User: The target is a cadherin domain of human Cadherin-23: GITYYMERILEGATPGTTLIAVAAVDPDKGLNGLVTYTLLDLVPPGYVQLEDSSAGKVIANRTVDYEEVHWLNFTVRASDNGSPPRAAEIPVYLEIVDINDNNPIF

The starting antibody Fv, numbered sequentially along its heavy (H:) and light (L:) chains, is: VH: QITLKESGPTLVKPTQTLTLTCTFSGFSDSPTNPVDSWIRQPPGKALEWLASISLLGFQYYNPSLKSRLTVTKDTSKNQVVLTMTNMDPVDTATYYCARQESSTYAYWGQGTLVTVSS VL: DIQMTQSPSSLSTSVGDRVTITCRASQDIDILLAWYQQKPGKAPKLLIYDASSLQSGVASRFSGSGSGTDFTFTISSLQPEDVATYFCQQHKYASRTFGQGTKLEIK

Computed backbone of the complex, before any changes:
């Protein structure tokens, strides 16, 4: 199974832009299998947030500028509503790519 | 059960560089991506996080100390190494290594007291 | 950096009493707060994570509550072995910060 996500993101993303979407499935398939998402271990602070806690859609919270940051790292936790609750966590590493580093490709 | 042990010098002179090694032994049942940290505690004072390193080698540093710190990892030896330059008597503290589980420190070494004096 | 402020800084009470310690974060950390116990000469021991979740092997007399910026740690009935320093720690940001601690003593 996947133990982390790593993606390359062009700089210039504006607030509200989706950076990555992750999903977890409750294997127990109980009453509705609802999953609540949380971001933790944020570094640097202030760049990312969840669009809402019911989905794993991570959006930019401020403009992503390569001169300020080269990596956005955090952990996404998905927790079910079981008794006791079960949770899974996955680290996410987003590499910010400088627009000027995108050489033409033939 | 995983066990952590700090090793390195217990006495350092001002301006010298401190190198501490955390050695991990045993086996964790969890397949999570570990993050290992160095945390210090001056006598009678609060804990202060110094540095962390992820499984993939990402390094995170306390901003107030970043210019003096380097953390590295040797997975073949199950070791995490902290280097802190230009030591000063105010850096006298017990230094701990810790492994995070669900972003909290469930596993700690016993700590090693490092005294900085002439 | 997120500052964590604990109250009180020290507390002296009797065996069997209820103990309450508070922790305030300088900004919203959701429920991502942990409580540790530290006895003299020992490494900290994790008691509670996610504000209210009891770590495995920890006695049920320990509990926690709160969200956002205000958090509470409770010992329902103080035992002699609970003499220690207790402190909180936010785990929302990788740049971890700890409260200054509360020293708990028995009268």
């Amino acid at each position: 199974g996947i133990t982390y996500y790593m993606e390359r993101i062009l700089e210039g993303a504006t607030p509200g832009t989706t950076l990555i979407a992750v999903a977890a499935v409750d294997p127990d398939k109980g009453l509705n299998g609802l999953v609540t998402y949380t971001l933790l271990d944020l570094v640097p602070p202030g760049y990312v947030q969840l669009e809402d806690s019911s989905a794993g859609k991570v959006i930019a919270n401020r403009t992503v500028d390569y001169e300020e940051v080269h990596w956005l790292n955090f952990t996404v936790r998905a927790s079910d509503n079981g008794s006791p609750p079960r949770a899974a966590e996955i680290p996410v590493y987003l590499e910010i790519v400088d627009i000027n580093d995108n050489n033409p490709i033939f | 059960q995983i066990t952590l042990k700090e090793s390195g010098p217990t006495l350092v002179k001002p301006t010298q560089t401190l190198t501490l090694t955390c050695t991990f032994s045993g086996f964790s049942d969890s397949p999570t991506n570990p993050v290992d940290s160095w945390i210090r505690q001056p006598p009678g004072k609060a804990l202060e996080w110094l540095a962390s390193i992820s499984l993939l080698g990402f390094q995170y540093y306390n901003p107030s100390l970043k210019s003096r710190l380097t953390v590295t990892k040797d997975t073949s030896k199950n070791q995490v190494v902290l280097t802190m330059t230009n030591m000063d008597p105010v850096d006298t503290a017990t230094y701990y290594c810790a492994r995070q589980e669900s972003s909290t420190y469930a596993y700690w070494g016993q700590g090693t007291l490092v005294t900085v004096s002439s | 950096d997120i500052q964590m402020t604990q109250s009180p800084s020290s507390l002296s009470t009797s065996v069997g009493d209820r103990v309450t310690i508070t922790c305030r974060a300088s900004q919203d950390i959701d429920i991502l707060l942990a409580w540790y116990q530290q006895k003299p000469g020992k490494a900290p021991k994790l008691l509670i994570y996610d504000a209210s979740s009891l770590q495995s092997g920890v006695a049920s007399r320990f509990s926690g509550s709160g969200s956002g910026t205000d958090f509470t740690f409770t010992i329902s009935s103080l035992q002699p072995e609970d003499v220690a320093t207790y402190f909180c720690q936010q785990h929302k940001y990788a740049s971890r910060t700890f409260g200054q601690g509360t020293k708990l003593e028995i009268k």

Expert: All structures and binding effects here are predictions, so experiments might show something different.

User: The first candidate combines H:F58I, H:S103L and L:R96E. H:Phe58 rests against the target's Trp71 and Tyr93, H:Ser103 touches its Leu40, and L:Arg96 forms a salt bridge with its Asp41. What happens?

Expert: Predicted affinity falls sharply, and no reliable pose emerges. Putting glutamate beside target Asp41 could turn attraction into repulsion, though any of the mutations may contribute.

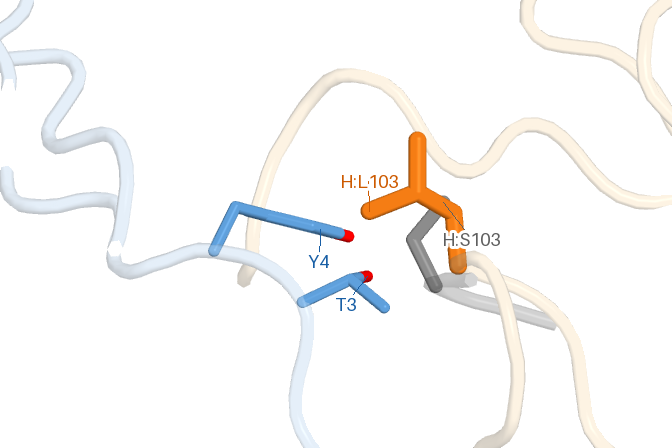
H:S103L is shown with target Thr3 and Tyr4, the old binder overlaid on the new pose (old side chain gray, new orange, target residues blue). Here and below, any dashes link polar atoms that lie close in one sampled model; the text follows the consensus of the predictions, so the two can differ.

User: What about H:L56T, L:D50I and L:Y93M? H:Leu56 contacts target Tyr4 and Tyr93, L:Asp50 pairs with target Arg77, and L:Tyr93 lies against target Leu42 and Pro45.

Expert: This candidate comes out far behind the start in the prediction. Its placement is too uncertain to read contacts from, but isoleucine cannot preserve the salt bridge, which may be part of the cost.

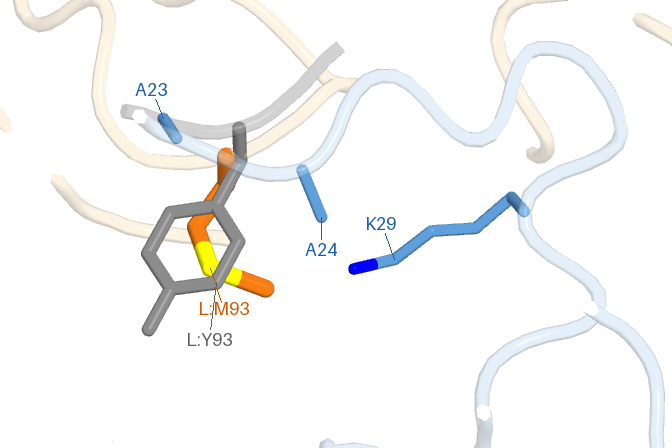
L:Y93M appears with target Ala23, Ala24 and Lys29, the old binder overlaid on the new pose.

User: Next are H:P34V, H:S54N and H:S102L. The proline has no lasting contact, H:Ser54 grazes target Tyr93, and H:Ser102 grazes target Arg77 and Glu89.

Expert: Predicted affinity is about unchanged, so the start stays. H:Asn54 hydrogen-bonds to target Tyr93, while H:Leu102 makes a backbone hydrogen bond to target Arg77 and touches Glu89. H:Gln100 loses its bond to target Asp41, perhaps offsetting these gains.

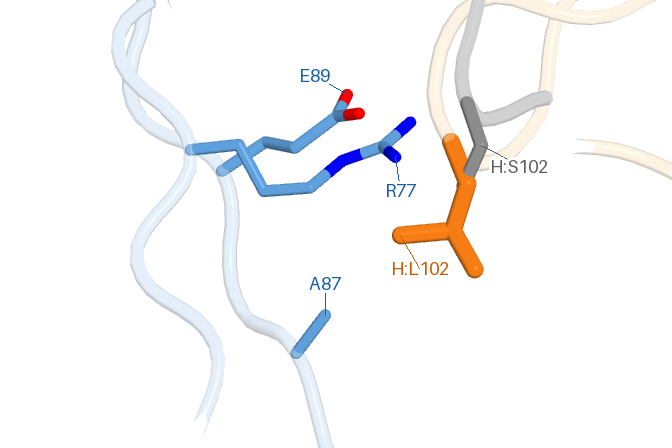
H:S102L is shown with target Arg77, Ala87 and Glu89.

User: And H:S103N alone, where the serine sits against target Leu40?

Expert: It is predicted to weaken binding greatly. The asparagine only brushes the target's Leu40, Arg77 and Glu89, suggesting that this CDR-H3 position needs a small side chain to fit closely.

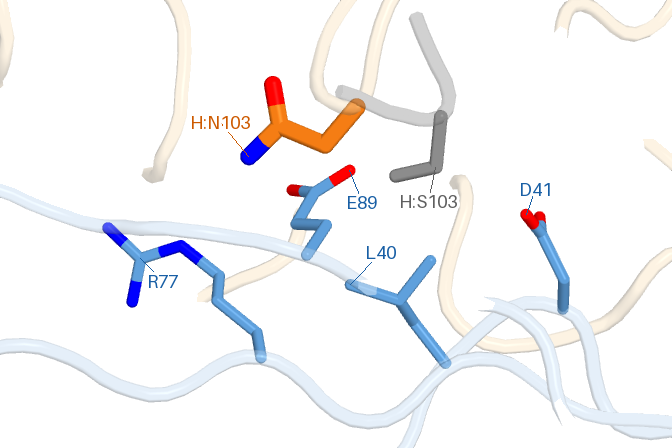
H:S103N is shown with target Leu40, Asp41, Arg77 and Glu89.

User: Suppose H:S54N and H:S102L, at the two lightly engaged serines, join L:Y93M, replacing the ring against target Leu42 and Pro45?

Expert: Predicted affinity falls. H:Asn54 and H:Leu102 form their hydrogen bonds again, but L:Met93 hardly reaches the target, and H:Tyr60 loses its bond to target Asn73. Since both heavy-chain mutations were tolerated earlier, the missing ring is a plausible cause.

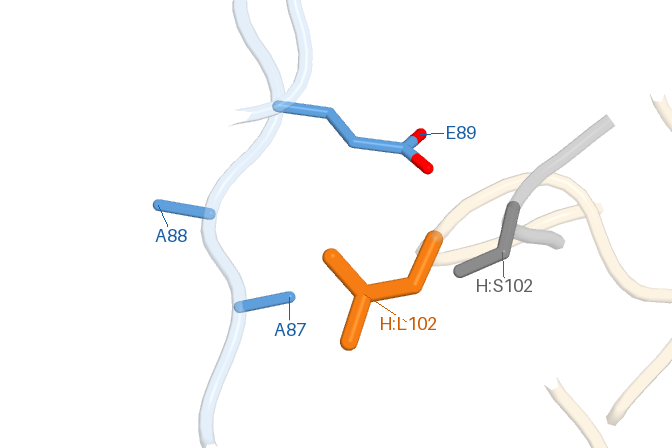
H:S102L is shown with target Ala87, Ala88 and Glu89.

User: How about L:L32F, L:Y93K and L:A94I? On the target, L:Leu32 touches Thr38 and Leu40, L:Tyr93 touches Leu42 and Pro45, and L:Ala94 touches Asp41 and Val43 while bonding backbone to backbone with Leu42.

Expert: The set comes out behind in the prediction. The new residues keep only the target's Leu40, Pro45 and Val43, respectively, and both L:Lys92 and L:Ile94 lose their backbone bonds to target Leu42. CDR-L3 probably sits less snugly, with no single mutation clearly responsible.

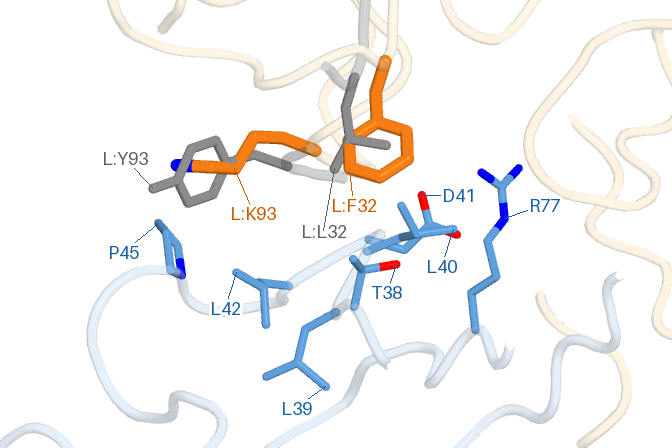
L:L32F and L:Y93K are shown with target residues including Thr38, Leu40, Leu42 and Pro45.

User: Consider H:N33Y, H:Y60V and H:Q100K. H:Asn33 touches target Pro91, H:Tyr60 touches target Val43 and bonds to Asn73, and H:Gln100 bonds to target Asp41.

Expert: The prediction is roughly level with the start, which is retained. H:Tyr33 spreads over target Thr3, Tyr4, Pro91 and Tyr93, and H:Lys100 forms salt bridges with target Asp41 and Glu89. H:Val60 lacks the tyrosine's hydrogen bond, so gains and losses may cancel.

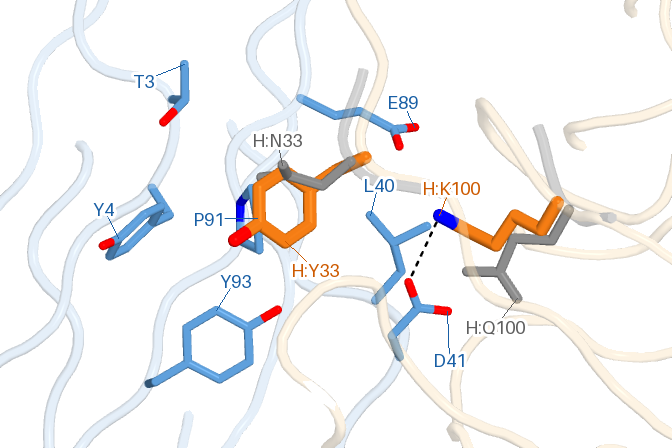
H:N33Y and H:Q100K are shown with target residues including Tyr4, Asp41, Glu89 and Pro91.

User: What do H:S102H, H:S103I and L:R96I do? The old residues respectively graze target Arg77 and Glu89, contact target Leu40, and pair with target Asp41.

Expert: Together they are predicted to weaken binding. H:His102 and H:Ile103 only skim the target, and L:Ile96 has no stable contact. Losing the salt bridge and the serine's close fit likely matters.

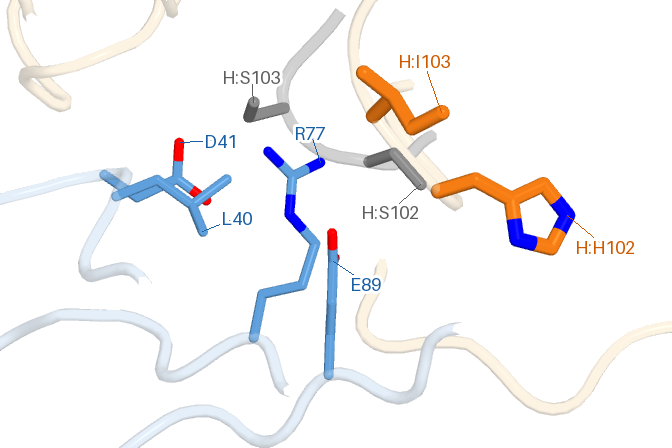
H:S103I and H:S102H are shown with target Leu40, Asp41, Arg77 and Glu89.

User: And H:S102H, at that lightly engaged serine, with H:L56M and H:Y60M? The leucine meets target Tyr4 and Tyr93, and the tyrosine meets target Val43 and Asn73.

Expert: Predicted affinity falls steeply. H:Met56 keeps both partners and H:His102 makes a backbone bond to target Arg77, but H:Met60 scarcely reaches target Val43. Hydrogen bonds from H:Tyr60 to target Asn73 and H:Gln100 to target Asp41 disappear, which may explain some of the drop.

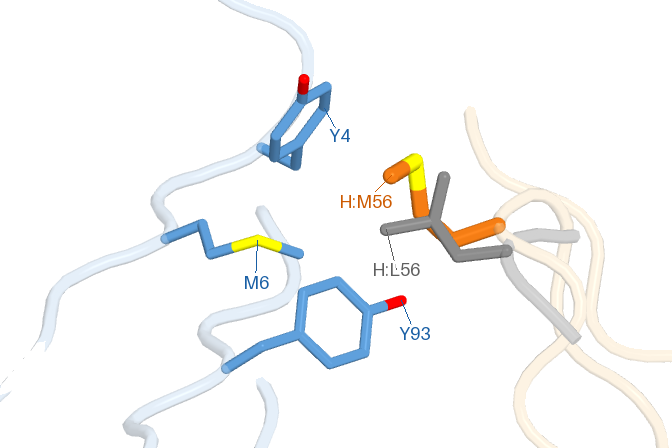
H:L56M is shown with target Tyr4, Met6 and Tyr93.

User: What about H:S54Y alone, where serine just reaches target Tyr93?

Expert: It comes out behind in the prediction. The new ring lies against target Tyr93 and other contacts appear, while L:Leu32 loses target Thr38. The contacts do not clearly explain the result.

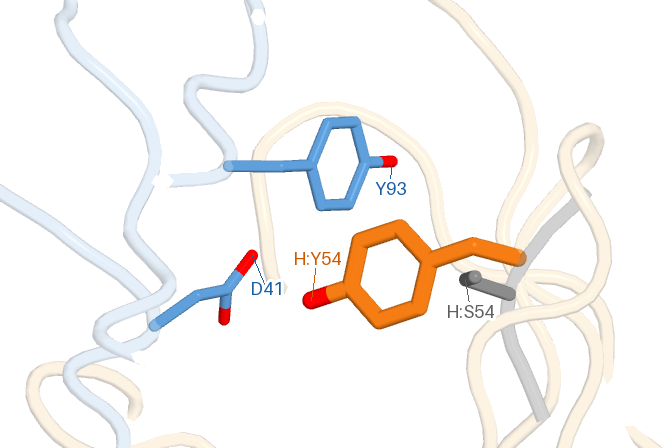
H:S54Y is shown with target Asp41 and Tyr93.

User: Next come H:L56V, L:K92W and L:Y93A. H:Leu56 contacts target Tyr4 and Tyr93, L:Lys92 bonds backbone to backbone with target Asp41 and Leu42, and L:Tyr93 covers target Leu42 and Pro45.

Expert: These are predicted to weaken binding. H:Val56 keeps its partners, and L:Trp92 keeps the backbone bonds and reaches target Pro45. L:Ala93 makes little contact, again suggesting that the tyrosine is useful.

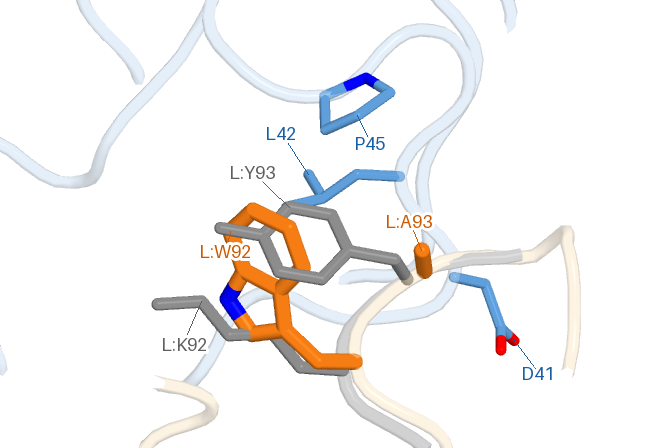
L:K92W and L:Y93A are shown with target Asp41, Leu42 and Pro45.

User: How do H:L55F, H:E101L and L:A94K fare? Neither heavy-chain residue has a steady contact, while L:Ala94 sits along target Asp41, Leu42 and Val43.

Expert: Predicted affinity rises, making this the best design so far. H:Phe55 meets target Tyr4 and Tyr93, L:Lys94 adds a salt bridge with target Asp41 to the alanine's contacts, and H:Leu101 stays unengaged. Either new interaction could help, as could removing a negative charge when binding an acidic patch.

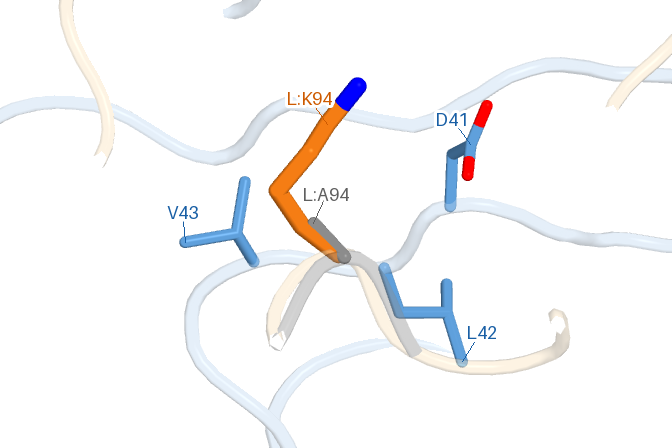
L:A94K is shown with target Asp41, Leu42 and Val43.

User: From that design, what if H:F55L removes the ring against target Tyr4 and Tyr93?

Expert: Predicted binding hardly changes, and H:Phe55 is kept. The leucine has no stable contact, so the previous gain probably owes more to H:E101L, L:A94K or both.

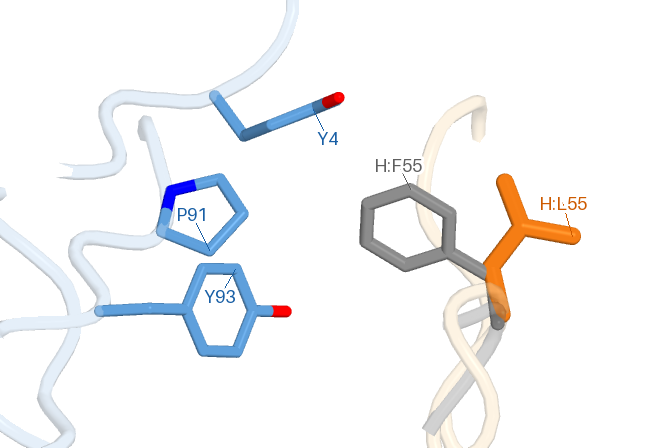
H:F55L is shown with target Tyr4, Pro91 and Tyr93.

User: What about H:S102L, L:Y93M and L:K94R? The serine grazes target Glu89, the tyrosine covers target Leu42 and Pro45, and the lysine pairs with target Asp41.

Expert: The candidate comes out slightly behind the best design so far in the prediction. H:Leu102 touches target Glu89, L:Met93 keeps both partners and L:Arg94 keeps the salt bridge. However, both CDR-L3 backbone bonds to target Leu42 vanish, possibly outweighing any gains.

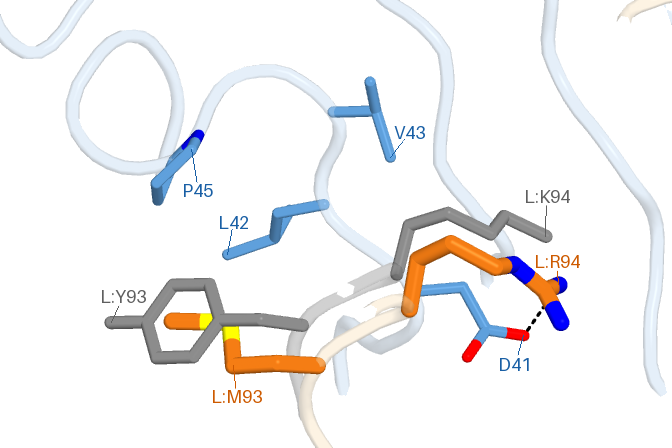
L:K94R and L:Y93M are shown with target Asp41, Leu42, Val43 and Pro45.

User: And H:Q100R, H:S102L and L:K94A? The glutamine and lysine both engage target Asp41, and the serine brushes target Glu89.

Expert: Predicted affinity falls. H:Arg100 forms a salt bridge with target Asp41 and H:Leu102 touches target Glu89, but L:Ala94 lacks the lysine's bridge and its backbone bond to target Leu42. H:Ser103 also loses target Leu40, suggesting a looser fit overall.

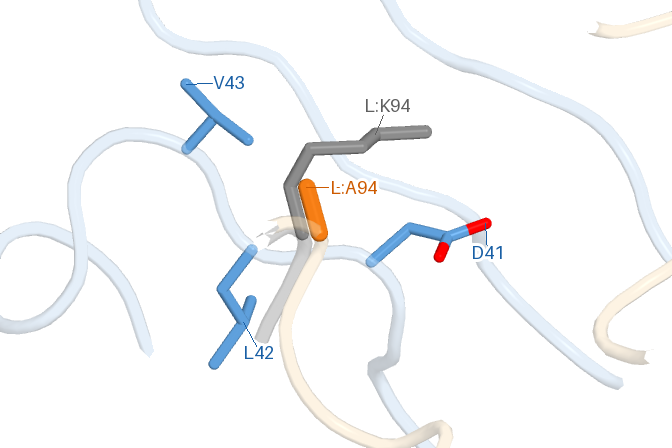
L:K94A is shown with target Asp41, Leu42 and Val43.

User: What does L:K94I do alone? The lysine pairs with target Asp41, touches Val43 and bonds to the backbone of Leu42.

Expert: It is predicted to strengthen binding and is carried forward. Isoleucine keeps the packing and backbone bond without the salt bridge, so that charge appears dispensable. Its branched, nonpolar side chain may suit target Val43, and its earlier poor showing may reflect the accompanying mutations.

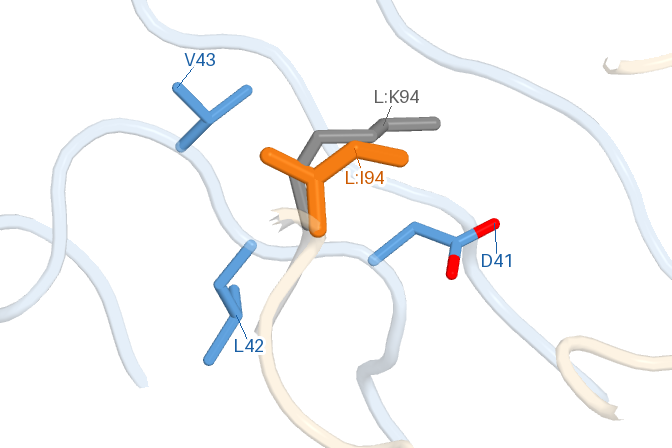
L:K94I is shown with target Asp41, Leu42 and Val43.

User: How about H:S54D, H:S102H and L:I94K? H:Ser54 grazes target Tyr93, H:Ser102 now hydrogen-bonds to target Arg77 and Glu89, and L:Ile94 lies along target Asp41, Leu42 and Val43.

Expert: This comes out slightly ahead in the prediction and is kept. H:Asp54 touches and hydrogen-bonds to target Tyr93, H:His102 makes a backbone bond to target Arg77, and L:Lys94 retains the isoleucine's contacts with no salt bridge. Since isoleucine beat lysine in isolation, the heavy-chain pair probably supplies the gain.

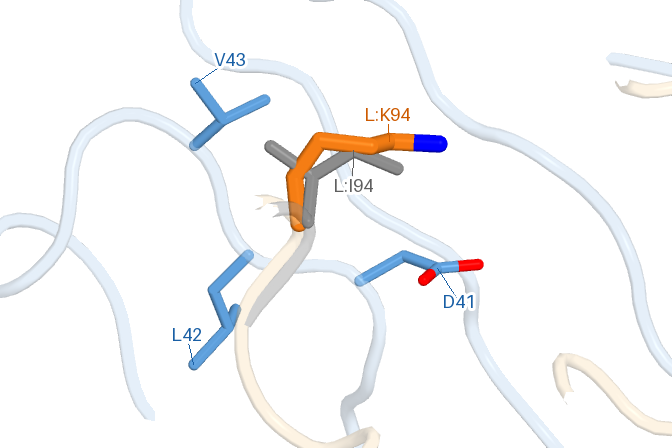
L:I94K is shown with target Asp41, Leu42 and Val43.

User: Which design is best overall?

Expert: It is that last candidate: VH: QITLKESGPTLVKPTQTLTLTCTFSGFSDSPTNPVDSWIRQPPGKALEWLASIDFLGFQYYNPSLKSRLTVTKDTSKNQVVLTMTNMDPVDTATYYCARQLHSTYAYWGQGTLVTVSS VL: DIQMTQSPSSLSTSVGDRVTITCRASQDIDILLAWYQQKPGKAPKLLIYDASSLQSGVASRFSGSGSGTDFTFTISSLQPEDVATYFCQQHKYKSRTFGQGTKLEIK

It carries H:S54D, H:L55F, H:E101L, H:S102H and L:A94K, and comes out far ahead of the start in the prediction, with a confidently modelled interface.

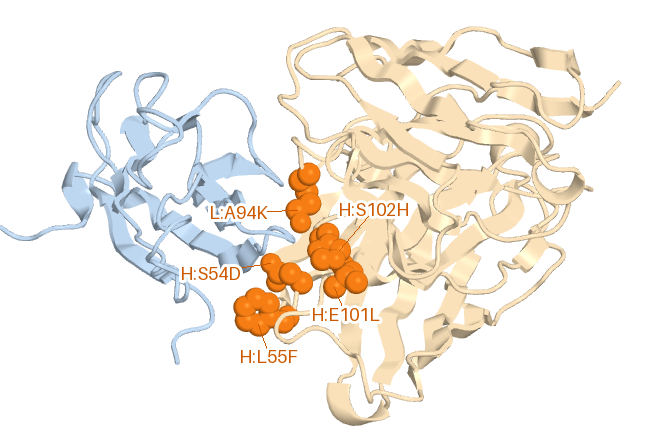
The final complex shows the target in pale blue and the binder in pale orange, with side chains that differ from the start as orange spheres.

User: What does this target want from a binder?

Expert: The predictions favor a CDR-L3 lying closely along target Asp41 to Pro45, with backbone hydrogen bonds from L:92 and L:94, tyrosine at L:93, and isoleucine or, somewhat less, lysine at L:94. They also favor keeping opposite charges paired, L:Arg96 with target Asp41 and L:Asp50 with target Arg77, though neither is tested alone.

In CDR-H2, they favor nonpolar or aromatic side chains at H:56 and H:58 against target Tyr4, Trp71 and Tyr93, and a tyrosine at H:60 reaching target Val43 and Asn73. H:55 accepts leucine or phenylalanine, while H:54 suits a compact polar residue. In CDR-H3, the small H:Ser103 fits against target Leu40, and H:Leu101 and H:His102 accompany gains without individual proof.

The changes to avoid are enlarging H:103, placing tyrosine at H:54, and combinations that remove the original salt bridges or loosen the backbone bonds to target Leu42. Extra contacts alone do not reliably raise predicted affinity.